How can an antibody grip a surface where greasy side chains lie among charges of both signs? That is the problem posed by this site on the twitching motility protein PilT from Eubacteriales. All structures and binding outcomes here are computed, and none has been measured.

The target, possibly a single domain of PilT: MLDYISGQKGTGKTRILTETAVYTAEQSKGNIVFVEYGSKLSKFLPFSVRHINLDDYGISSAKQLYGFFAGLCAANYDLTDIFIDTTNCKGFCENSNIDDFIDILKNLSDSVGVDIHLALSDEYSEEISYTDVA

The starting antibody Fv: VH: QVQLVQSGAEVKKPGASVKVSCKGSGYTITDYYHHWVRQAPGQRLEWIGEISVYYGDTYYNQKFKGRVTLTVDISASTAYMELSSLRSEDTAVYYCARLNGPTRILSGMGVWGQGTLVTVSS VL: DVVMTQSPLSLPVTPGEPASISCRSSQSLFVFRRANLLNWYLQKPGQSPQLLIYGASNRASGVPDRFSGSGSGTDFTLKISRVEAEDVGVYYCMQDLLAPYTFGQGTKVEIK

Structure prediction before any mutation:
Amino acid sequence: MLDYISGQKGTGKTRILTETAVYTAEQSKGNIVFVEYGSKLSKFLPFSVRHINLDDYGISSAKQLYGFFAGLCAANYDLTDIFIDTTNCKGFCENSNIDDFIDILKNLSDSVGVDIHLALSDEYSEEISYTDVA
Amino acid sequence: QVQLVQSGAEVKKPGASVKVSCKGSGYTITDYYHHWVRQAPGQRLEWIGEISVYYGDTYYNQKFKGRVTLTVDISASTAYMELSSLRSEDTAVYYCARLNGPTRILSGMGVWGQGTLVTVSS
Amino acid sequence: DVVMTQSPLSLPVTPGEPASISCRSSQSLFVFRRANLLNWYLQKPGQSPQLLIYGASNRASGVPDRFSGSGSGTDFTLKISRVEAEDVGVYYCMQDLLAPYTFGQGTKVEIK
Repeated sequence: MLDYISGQKGTGKTRILTETAVYTAEQSKGNIVFVEYGSKLSKFLPFSVRHINLDDYGISSAKQLYGFFAGLCAANYDLTDIFIDTTNCKGFCENSNIDDFIDILKNLSDSVGVDIHLALSDEYSEEISYTDVA
Repeated sequence: QVQLVQSGAEVKKPGASVKVSCKGSGYTITDYYHHWVRQAPGQRLEWIGEISVYYGDTYYNQKFKGRVTLTVDISASTAYMELSSLRSEDTAVYYCARLNGPTRILSGMGVWGQGTLVTVSS
Repeated sequence: DVVMTQSPLSLPVTPGEPASISCRSSQSLFVFRRANLLNWYLQKPGQSPQLLIYGASNRASGVPDRFSGSGSGTDFTLKISRVEAEDVGVYYCMQDLLAPYTFGQGTKVEIK
């Protein structure tokens, strides 16, 4: 399943996403992956949470992102959760249709049975919003 | 032995400013969010804001935005809250608090200072 | 702002008896189908608040097992299985999902 939180920068989305990833790793027997642009958050993640910096892989489109995560899921049957912080994304997120991005990740989640949890910037909203894409 | 020790009580006149210090010991101050919370006499706890040096983030309750400034002096391991344009309704005990931990579990404020009474009177 | 509503606001108890405090939020605090961003604090007379429960149900370090938290979404409960004299004070629930983070009104627990 796919769900996400959205809101302006400075509403605490990254903290909530990061803390939920750590909590999930403590409660889950599956593998947990945390994905960001950069390495800002790697210091706060335990070894049980695999950290991925998307800048290392040259991903500049939603299709490339889909392929990356599909490959990650195919290589790791024990993967249960992917946490994705896009709030620092400069490239394709600035130019991407957010609805297409959400649709692609939902299709991936449905296809491989991995839960995907997302933090998105929403420059129009001063309040955090939680959405479960069922 | 994680501790937060706050500066002493202050008496201020309306329109003045106050700066409350919160010295942290037993941990690295840059690794945690620090929160500020106040309690007016007989009232509920009220969140003022939070700061993290590592994330480069400072967030304020909109009620106080424009009047409150949160800072951290890394070399002194001390967080500060400055509240300006004081009014009589700002009379309260001001607490600093640190999150229980960023890496272990969804955290509450696990470590609290002793509180600083700020009295605003003419 | 998320409104946090506690019930009761005053709770006289007899030592050795159970106590229960309700907290309701104006919005769901359950995120990512994993976590409830709801905490419980006790403020004993003349003291700073102390964390009892985080994430709706997890006891903070050093908190006796007579304290337990439950609930999800908008409805939460703090239970004390057998109240002791040292448990007197004001209990606050707090949400830390949506800034500004907000506290309930408090429940004053005192000995009859």

Numbering is sequential along each chain. Antibody residues are marked VH or VL, and unmarked residues belong to the target. Each design makes swaps in the incumbent, the best design so far.

## Design 1: two loops

Q: What happens with VH I105→K, VL V31→F and VL F32→W together?

A: The design scores below the incumbent. Originally, VH I105 rests on Y23 and VL V31 on Y130, while VL F32 nestles among D3, Y4, I5, L17, T20, H117 and Y130. The new complex cannot be modelled reliably, so contacts cannot assign blame.

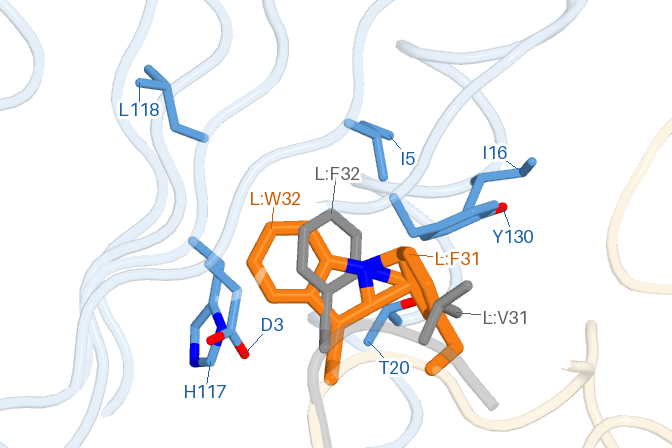
VL F32→W and VL V31→F, with old side chains gray, new ones orange, and target residues, including I5, H117 and Y130, blue. Only one of the repeated predictions is pictured each time, with dashes for its possible hydrogen bonds; the text follows the consensus of the predictions, so the two can differ.

## Design 2: polar side chains

Q: How do VH R104→N, VH L106→K and VL F32→Q fare?

A: They score far below the incumbent. VH R104 only grazes V22 and E26, but VH L106 leans on Y23 and VL F32 fills a pocket. Losing that hydrophobic packing is a plausible cause, though no dependable structure confirms it.

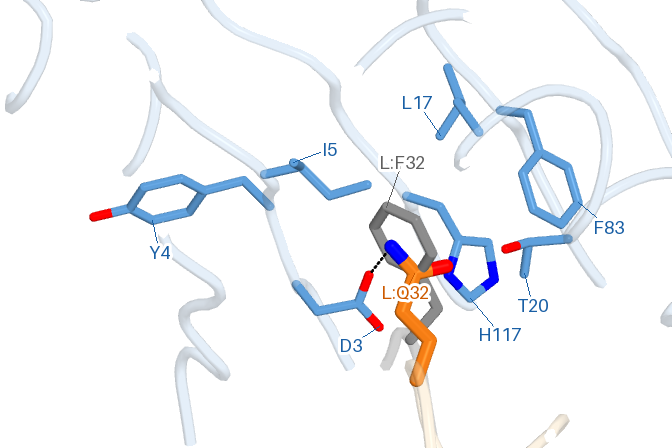
VL F32→Q among target residues including I5, L17, F83 and H117.

## Design 3: aspartate in CDR-H3

Q: What does VH T103→D do?

A: It is predicted to weaken binding. The threonine merely brushes V22, and the aspartate's placement is uncertain. An acid may be unwelcome beside a helix carrying E19 and E26.

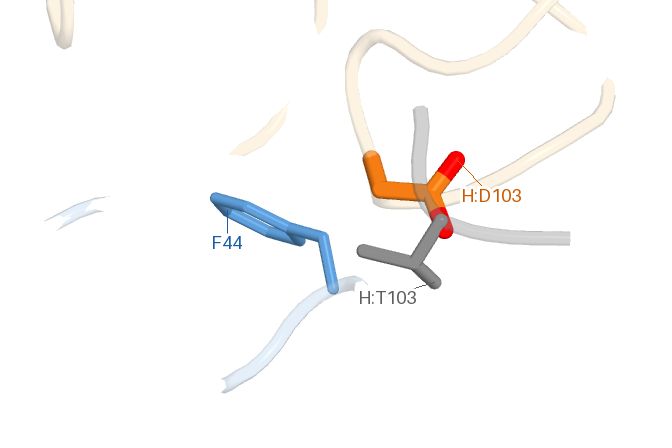
VH T103→D with target F44, the old binder overlaid on the new pose.

## Design 4: lysine in CDR-H3

Q: What about VH I105→K alone?

A: It scores level with the incumbent and is not kept. Isoleucine's contact with Y23 gives way to lysine lying against E19, near the like charge of R15. Elsewhere, VL R34 gains H117 and VL A35 gains Y23, so gains and losses may cancel. This points toward the VL swaps as the trouble in design 1.

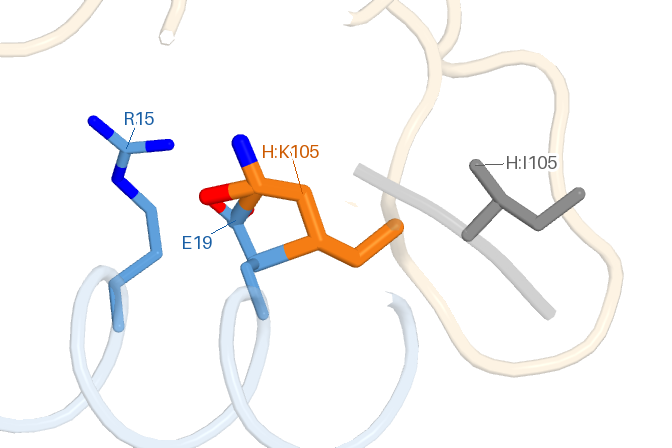
VH I105→K with target R15 and E19, the old binder overlaid on the new pose.

## Design 5: histidine in CDR-L1

Q: How does VL F32→H compare?

A: Predicted binding weakens, and no trustworthy pose emerges. Histidine keeps a flat ring but is smaller and more polar, which probably suits a pocket lined by I5 and L17 less well.

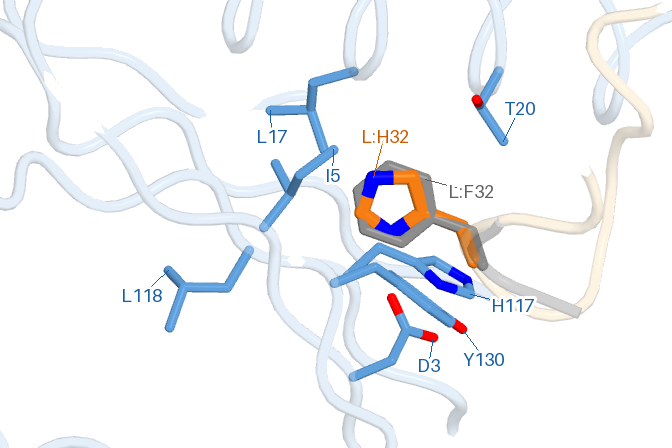
VL F32→H amid target residues including I5, L17, L118 and Y130.

## Design 6: histidine in CDR-H3

Q: Where does VH I105→H land?

A: About even with the incumbent, which stays. Histidine leaves Y23 for E19, adding a backbone hydrogen bond, while VL A35 picks up Y23. This position seems tolerant, perhaps because another loop can cover the tyrosine.

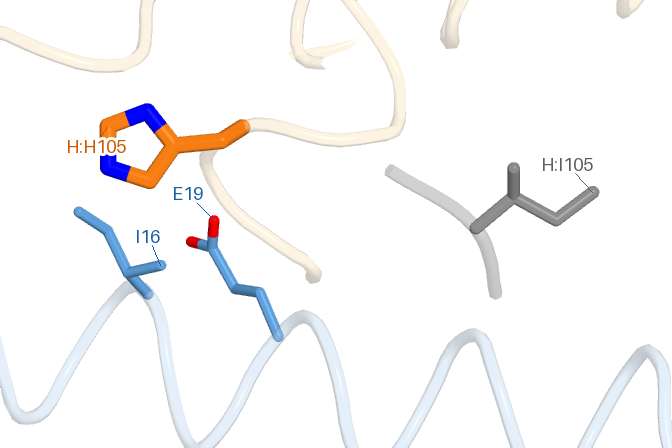
VH I105→H with target I16 and E19, the old binder overlaid on the new pose.

## Design 7: glutamate in CDR-H2

Q: What follows from VH Y55→E?

A: Predicted binding hardly changes, and the swap is dropped. Tyrosine lies against L41 and F44 with a backbone hydrogen bond to K40, whereas glutamate just skims T14. Contact with Y23 passes from VH I105 to VL A35. The contacts do not explain why so little is lost.

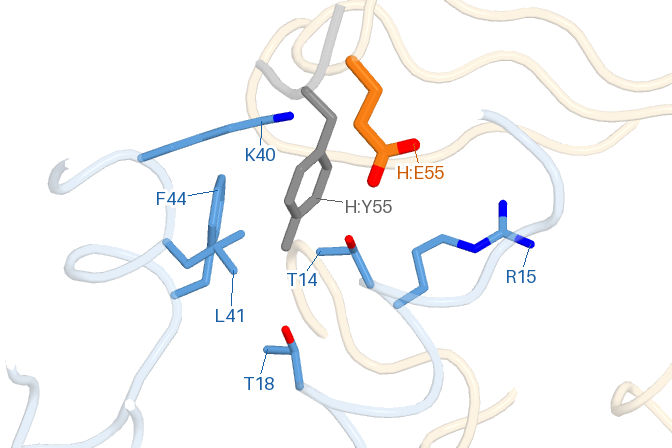
VH Y55→E with target residues including T14, K40, L41 and F44.

## Design 8: lysine in CDR-L1

Q: What is the effect of VL R34→K?

A: It scores above the incumbent and replaces it. Arginine touches T20 and forms salt bridges with D81 and D115. Lysine gives up D115, keeps the others and adds packing on Y23 and T24. Its slimmer chain apparently fits along the helix while still delivering a charge to D81.

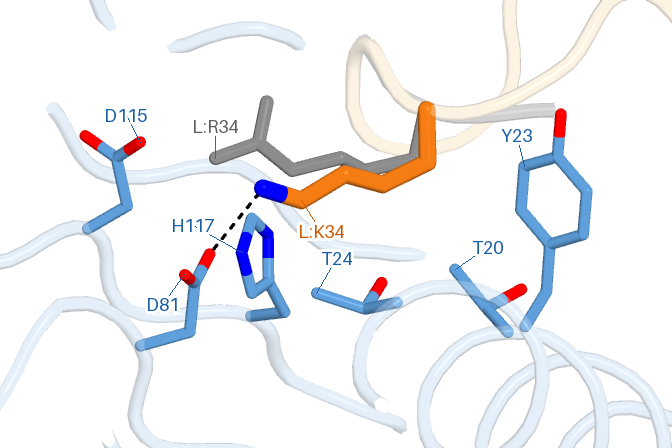
VL R34→K with target residues including Y23, T24, D81 and D115.

## Design 9: aromatics in VH

Q: What comes of VH Y54→F, VH D57→Y and VH R104→Y?

A: The trio scores below the incumbent. VH F54 retains F44, and VH Y57 reaches G12 as VH Y59 loses it. VH Y104 packs against R15, removing a like-charge encounter and preserving the backbone hydrogen bond to E19. These contacts offer no clear reason for the drop.

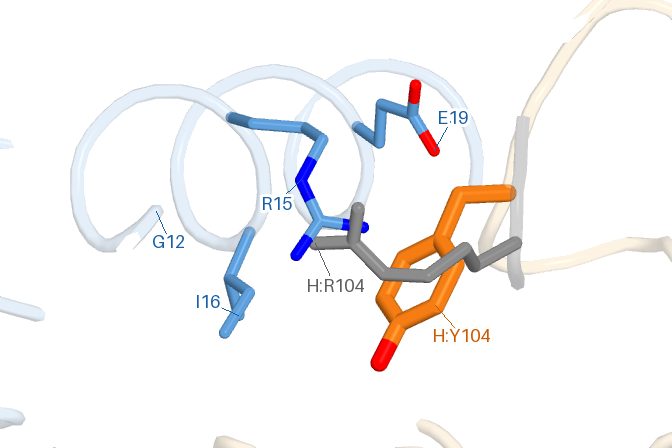
VH R104→Y beside target G12, R15, I16 and E19.

## Design 10: one base for another

Q: How does VH R104→K turn out?

A: It is predicted to strengthen binding and is carried forward. In the incumbent, arginine sits close to the similarly charged R15. Lysine instead packs against R15 and keeps the backbone bond to E19, although VH I105 loses Y23. Since both side chains are positive, the benefit probably lies in shape and charge placement.

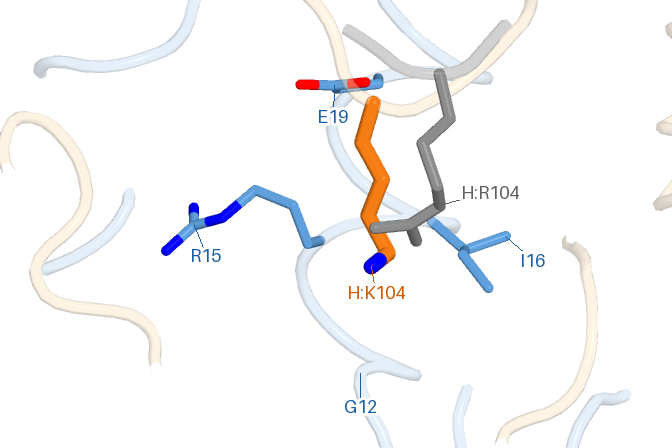
VH R104→K beside target G12, R15, I16 and E19.

## Design 11: changing sizes

Q: What do VH D57→E, VH T103→I and VH L106→G do together?

A: They score above the incumbent, and all are kept. VH E57 maintains a salt bridge with R15. VH I103 extends threonine's E19 contact to V22 and Y23, a good match for a hydrophobic side chain. VH G106 nearly lets go of Y23, while VH I105 regains it, so glycine may make room for its neighbours.

Elsewhere, VH Y55 gains E19, but some contacts vanish, including VH K104's with R15 and VL F32's backbone bond to Y130. No single swap can claim the gain.

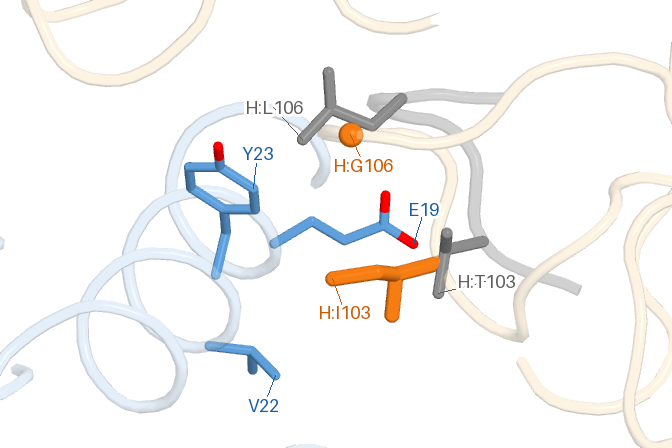
VH T103→I and VH L106→G with target E19, V22 and Y23.

## Design 12: around the interface

Q: Where do VH V53→R, VH P102→R and VL A99→F leave things?

A: Predicted binding strengthens, making this the incumbent. None of the old residues touches the target consistently, nor do the new arginines. VL F99, in CDR-L3, settles against T11. That contact may help, but so might changes in loop shape or overall charge.

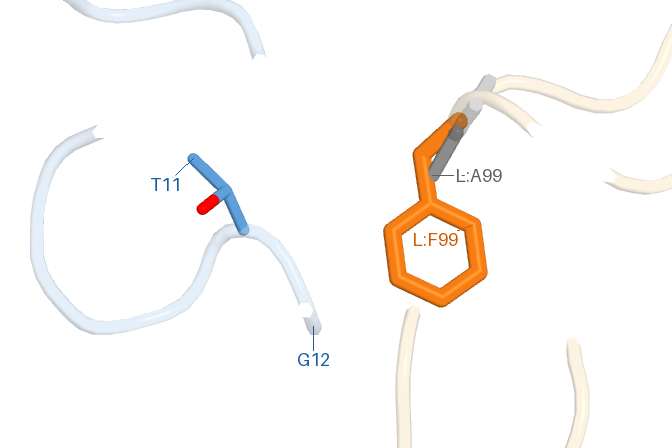
VL A99→F next to target T11 and G12.

## Design 13: arginines and a ring

Q: How about VH Y59→R, VL V31→F and VL F32→R?

A: This design scores far below the incumbent and has no reliable pose. Beforehand, VH Y59 rests on G12, VL V31 makes only glancing contact, and VL F32 occupies its pocket. Replacing that ring with a charge is the likeliest problem, though the swaps are not separated.

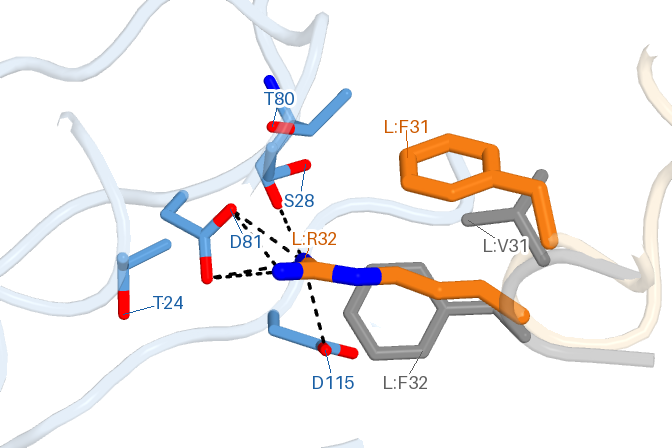
VL F32→R and VL V31→F with target residues including T24, D81 and D115, the old binder overlaid on the new pose.

## Design 14: along the helix

Q: What results from VH I103→N, VH K104→I and VL A35→F?

A: The combination is predicted to weaken binding. VH N103 hydrogen-bonds to the E19 backbone but abandons V22 and Y23. VH I104 adds packing on R15 and E19, and VL F35 adds T20. The pose also shifts, rearranging CDR-H2's hydrogen bonds, so lost hydrophobic coverage is only one possible cause.

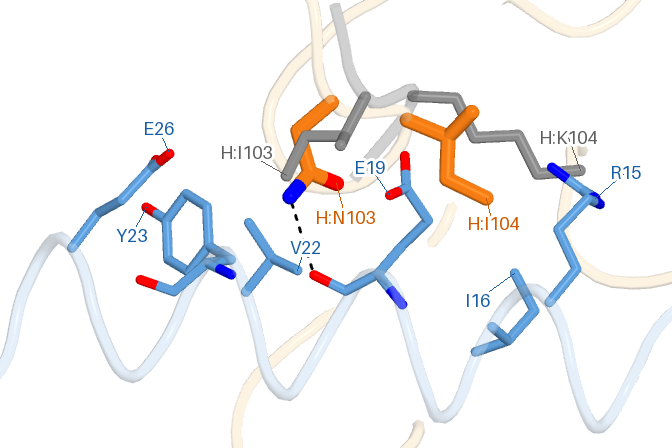
VH I103→N and VH K104→I with target residues including R15, E19, V22 and Y23.

## Design 15: larger side chains

Q: How do VH T58→I, VH N100→Q and VH G106→L perform?

A: They score far below the incumbent. VH positions 58 and 100 make no lasting target contact before or after. Leucine restores packing on Y23, but VH Y33 loses E19 and VH Y54 loses its bond to the K43 backbone. Added bulk at any of these positions may disturb neighbouring loops.

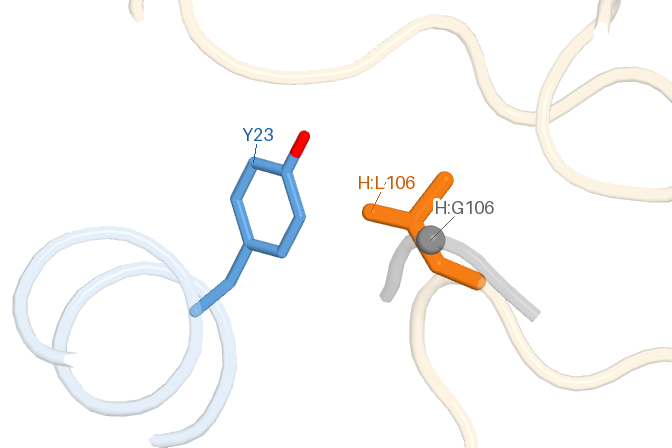
VH G106→L beside target Y23.

## Design 16: reversing a charge

Q: What does VH K104→E bring?

A: It is predicted to weaken binding greatly. Lysine's backbone hydrogen bond holds this position close to E19, where another acid would plausibly be repelled. The new pose is too uncertain to confirm that.

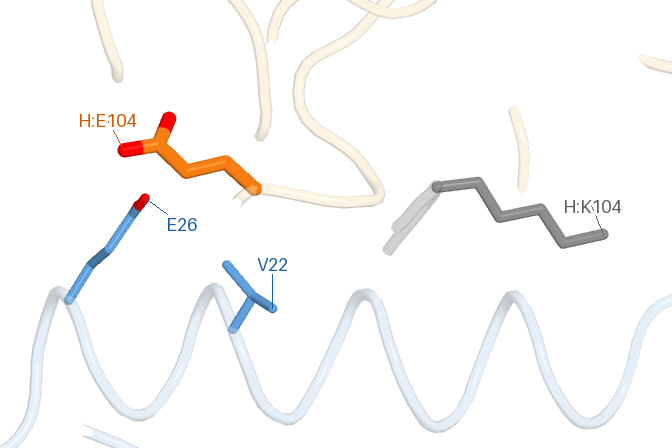
VH K104→E with target V22 and E26, the old binder overlaid on the new pose.

## What this target wants

The overall best is design 12, which scores far above the start and has a confidently predicted interface. Its VH carries V53→R, D57→E, P102→R, T103→I, R104→K and L106→G, and its VL carries R34→K and A99→F.

Its sequence: VH: QVQLVQSGAEVKKPGASVKVSCKGSGYTITDYYHHWVRQAPGQRLEWIGEISRYYGETYYNQKFKGRVTLTVDISASTAYMELSSLRSEDTAVYYCARLNGRIKIGSGMGVWGQGTLVTVSS VL: DVVMTQSPLSLPVTPGEPASISCRSSQSLFVFRKANLLNWYLQKPGQSPQLLIYGASNRASGVPDRFSGSGSGTDFTLKISRVEAEDVGVYYCMQDLLFPYTFGQGTKVEIK

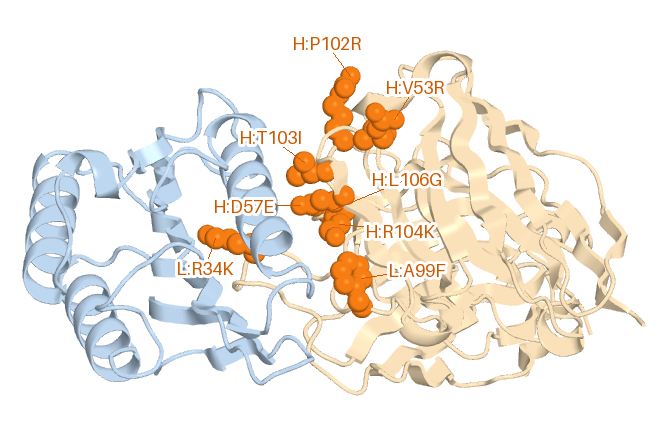
The whole final complex, with the target pale blue, the binder pale orange, and side chains that differ from the start as orange spheres.

The predictions favor phenylalanine at VL 32, seated among I5, L17, H117, L118 and Y130. Positive neighbours meet the surrounding acids, with VL R33 at D132 and VL K34 at D81. Lysine is preferred over arginine at both VL 34 and VH 104, the only gains traced to single swaps.

On the helix, the favored arrangement covers Y23 with hydrophobic VH I103 and VH I105, although the latter position tolerates polar replacements in the starting design. VH Y33 and VH Y55 hydrogen-bond to E19, VH E57 pairs with R15, and VH Y54 lies on F44. Glycine at VH 106 and phenylalanine at VL 99 are supported only as parts of combinations.

The predictions argue against acids at VH 103 or VH 104 and against replacing VL F32. More tentatively, they discourage restoring bulk at VH 106, where regained packing comes alongside lost hydrogen bonds elsewhere.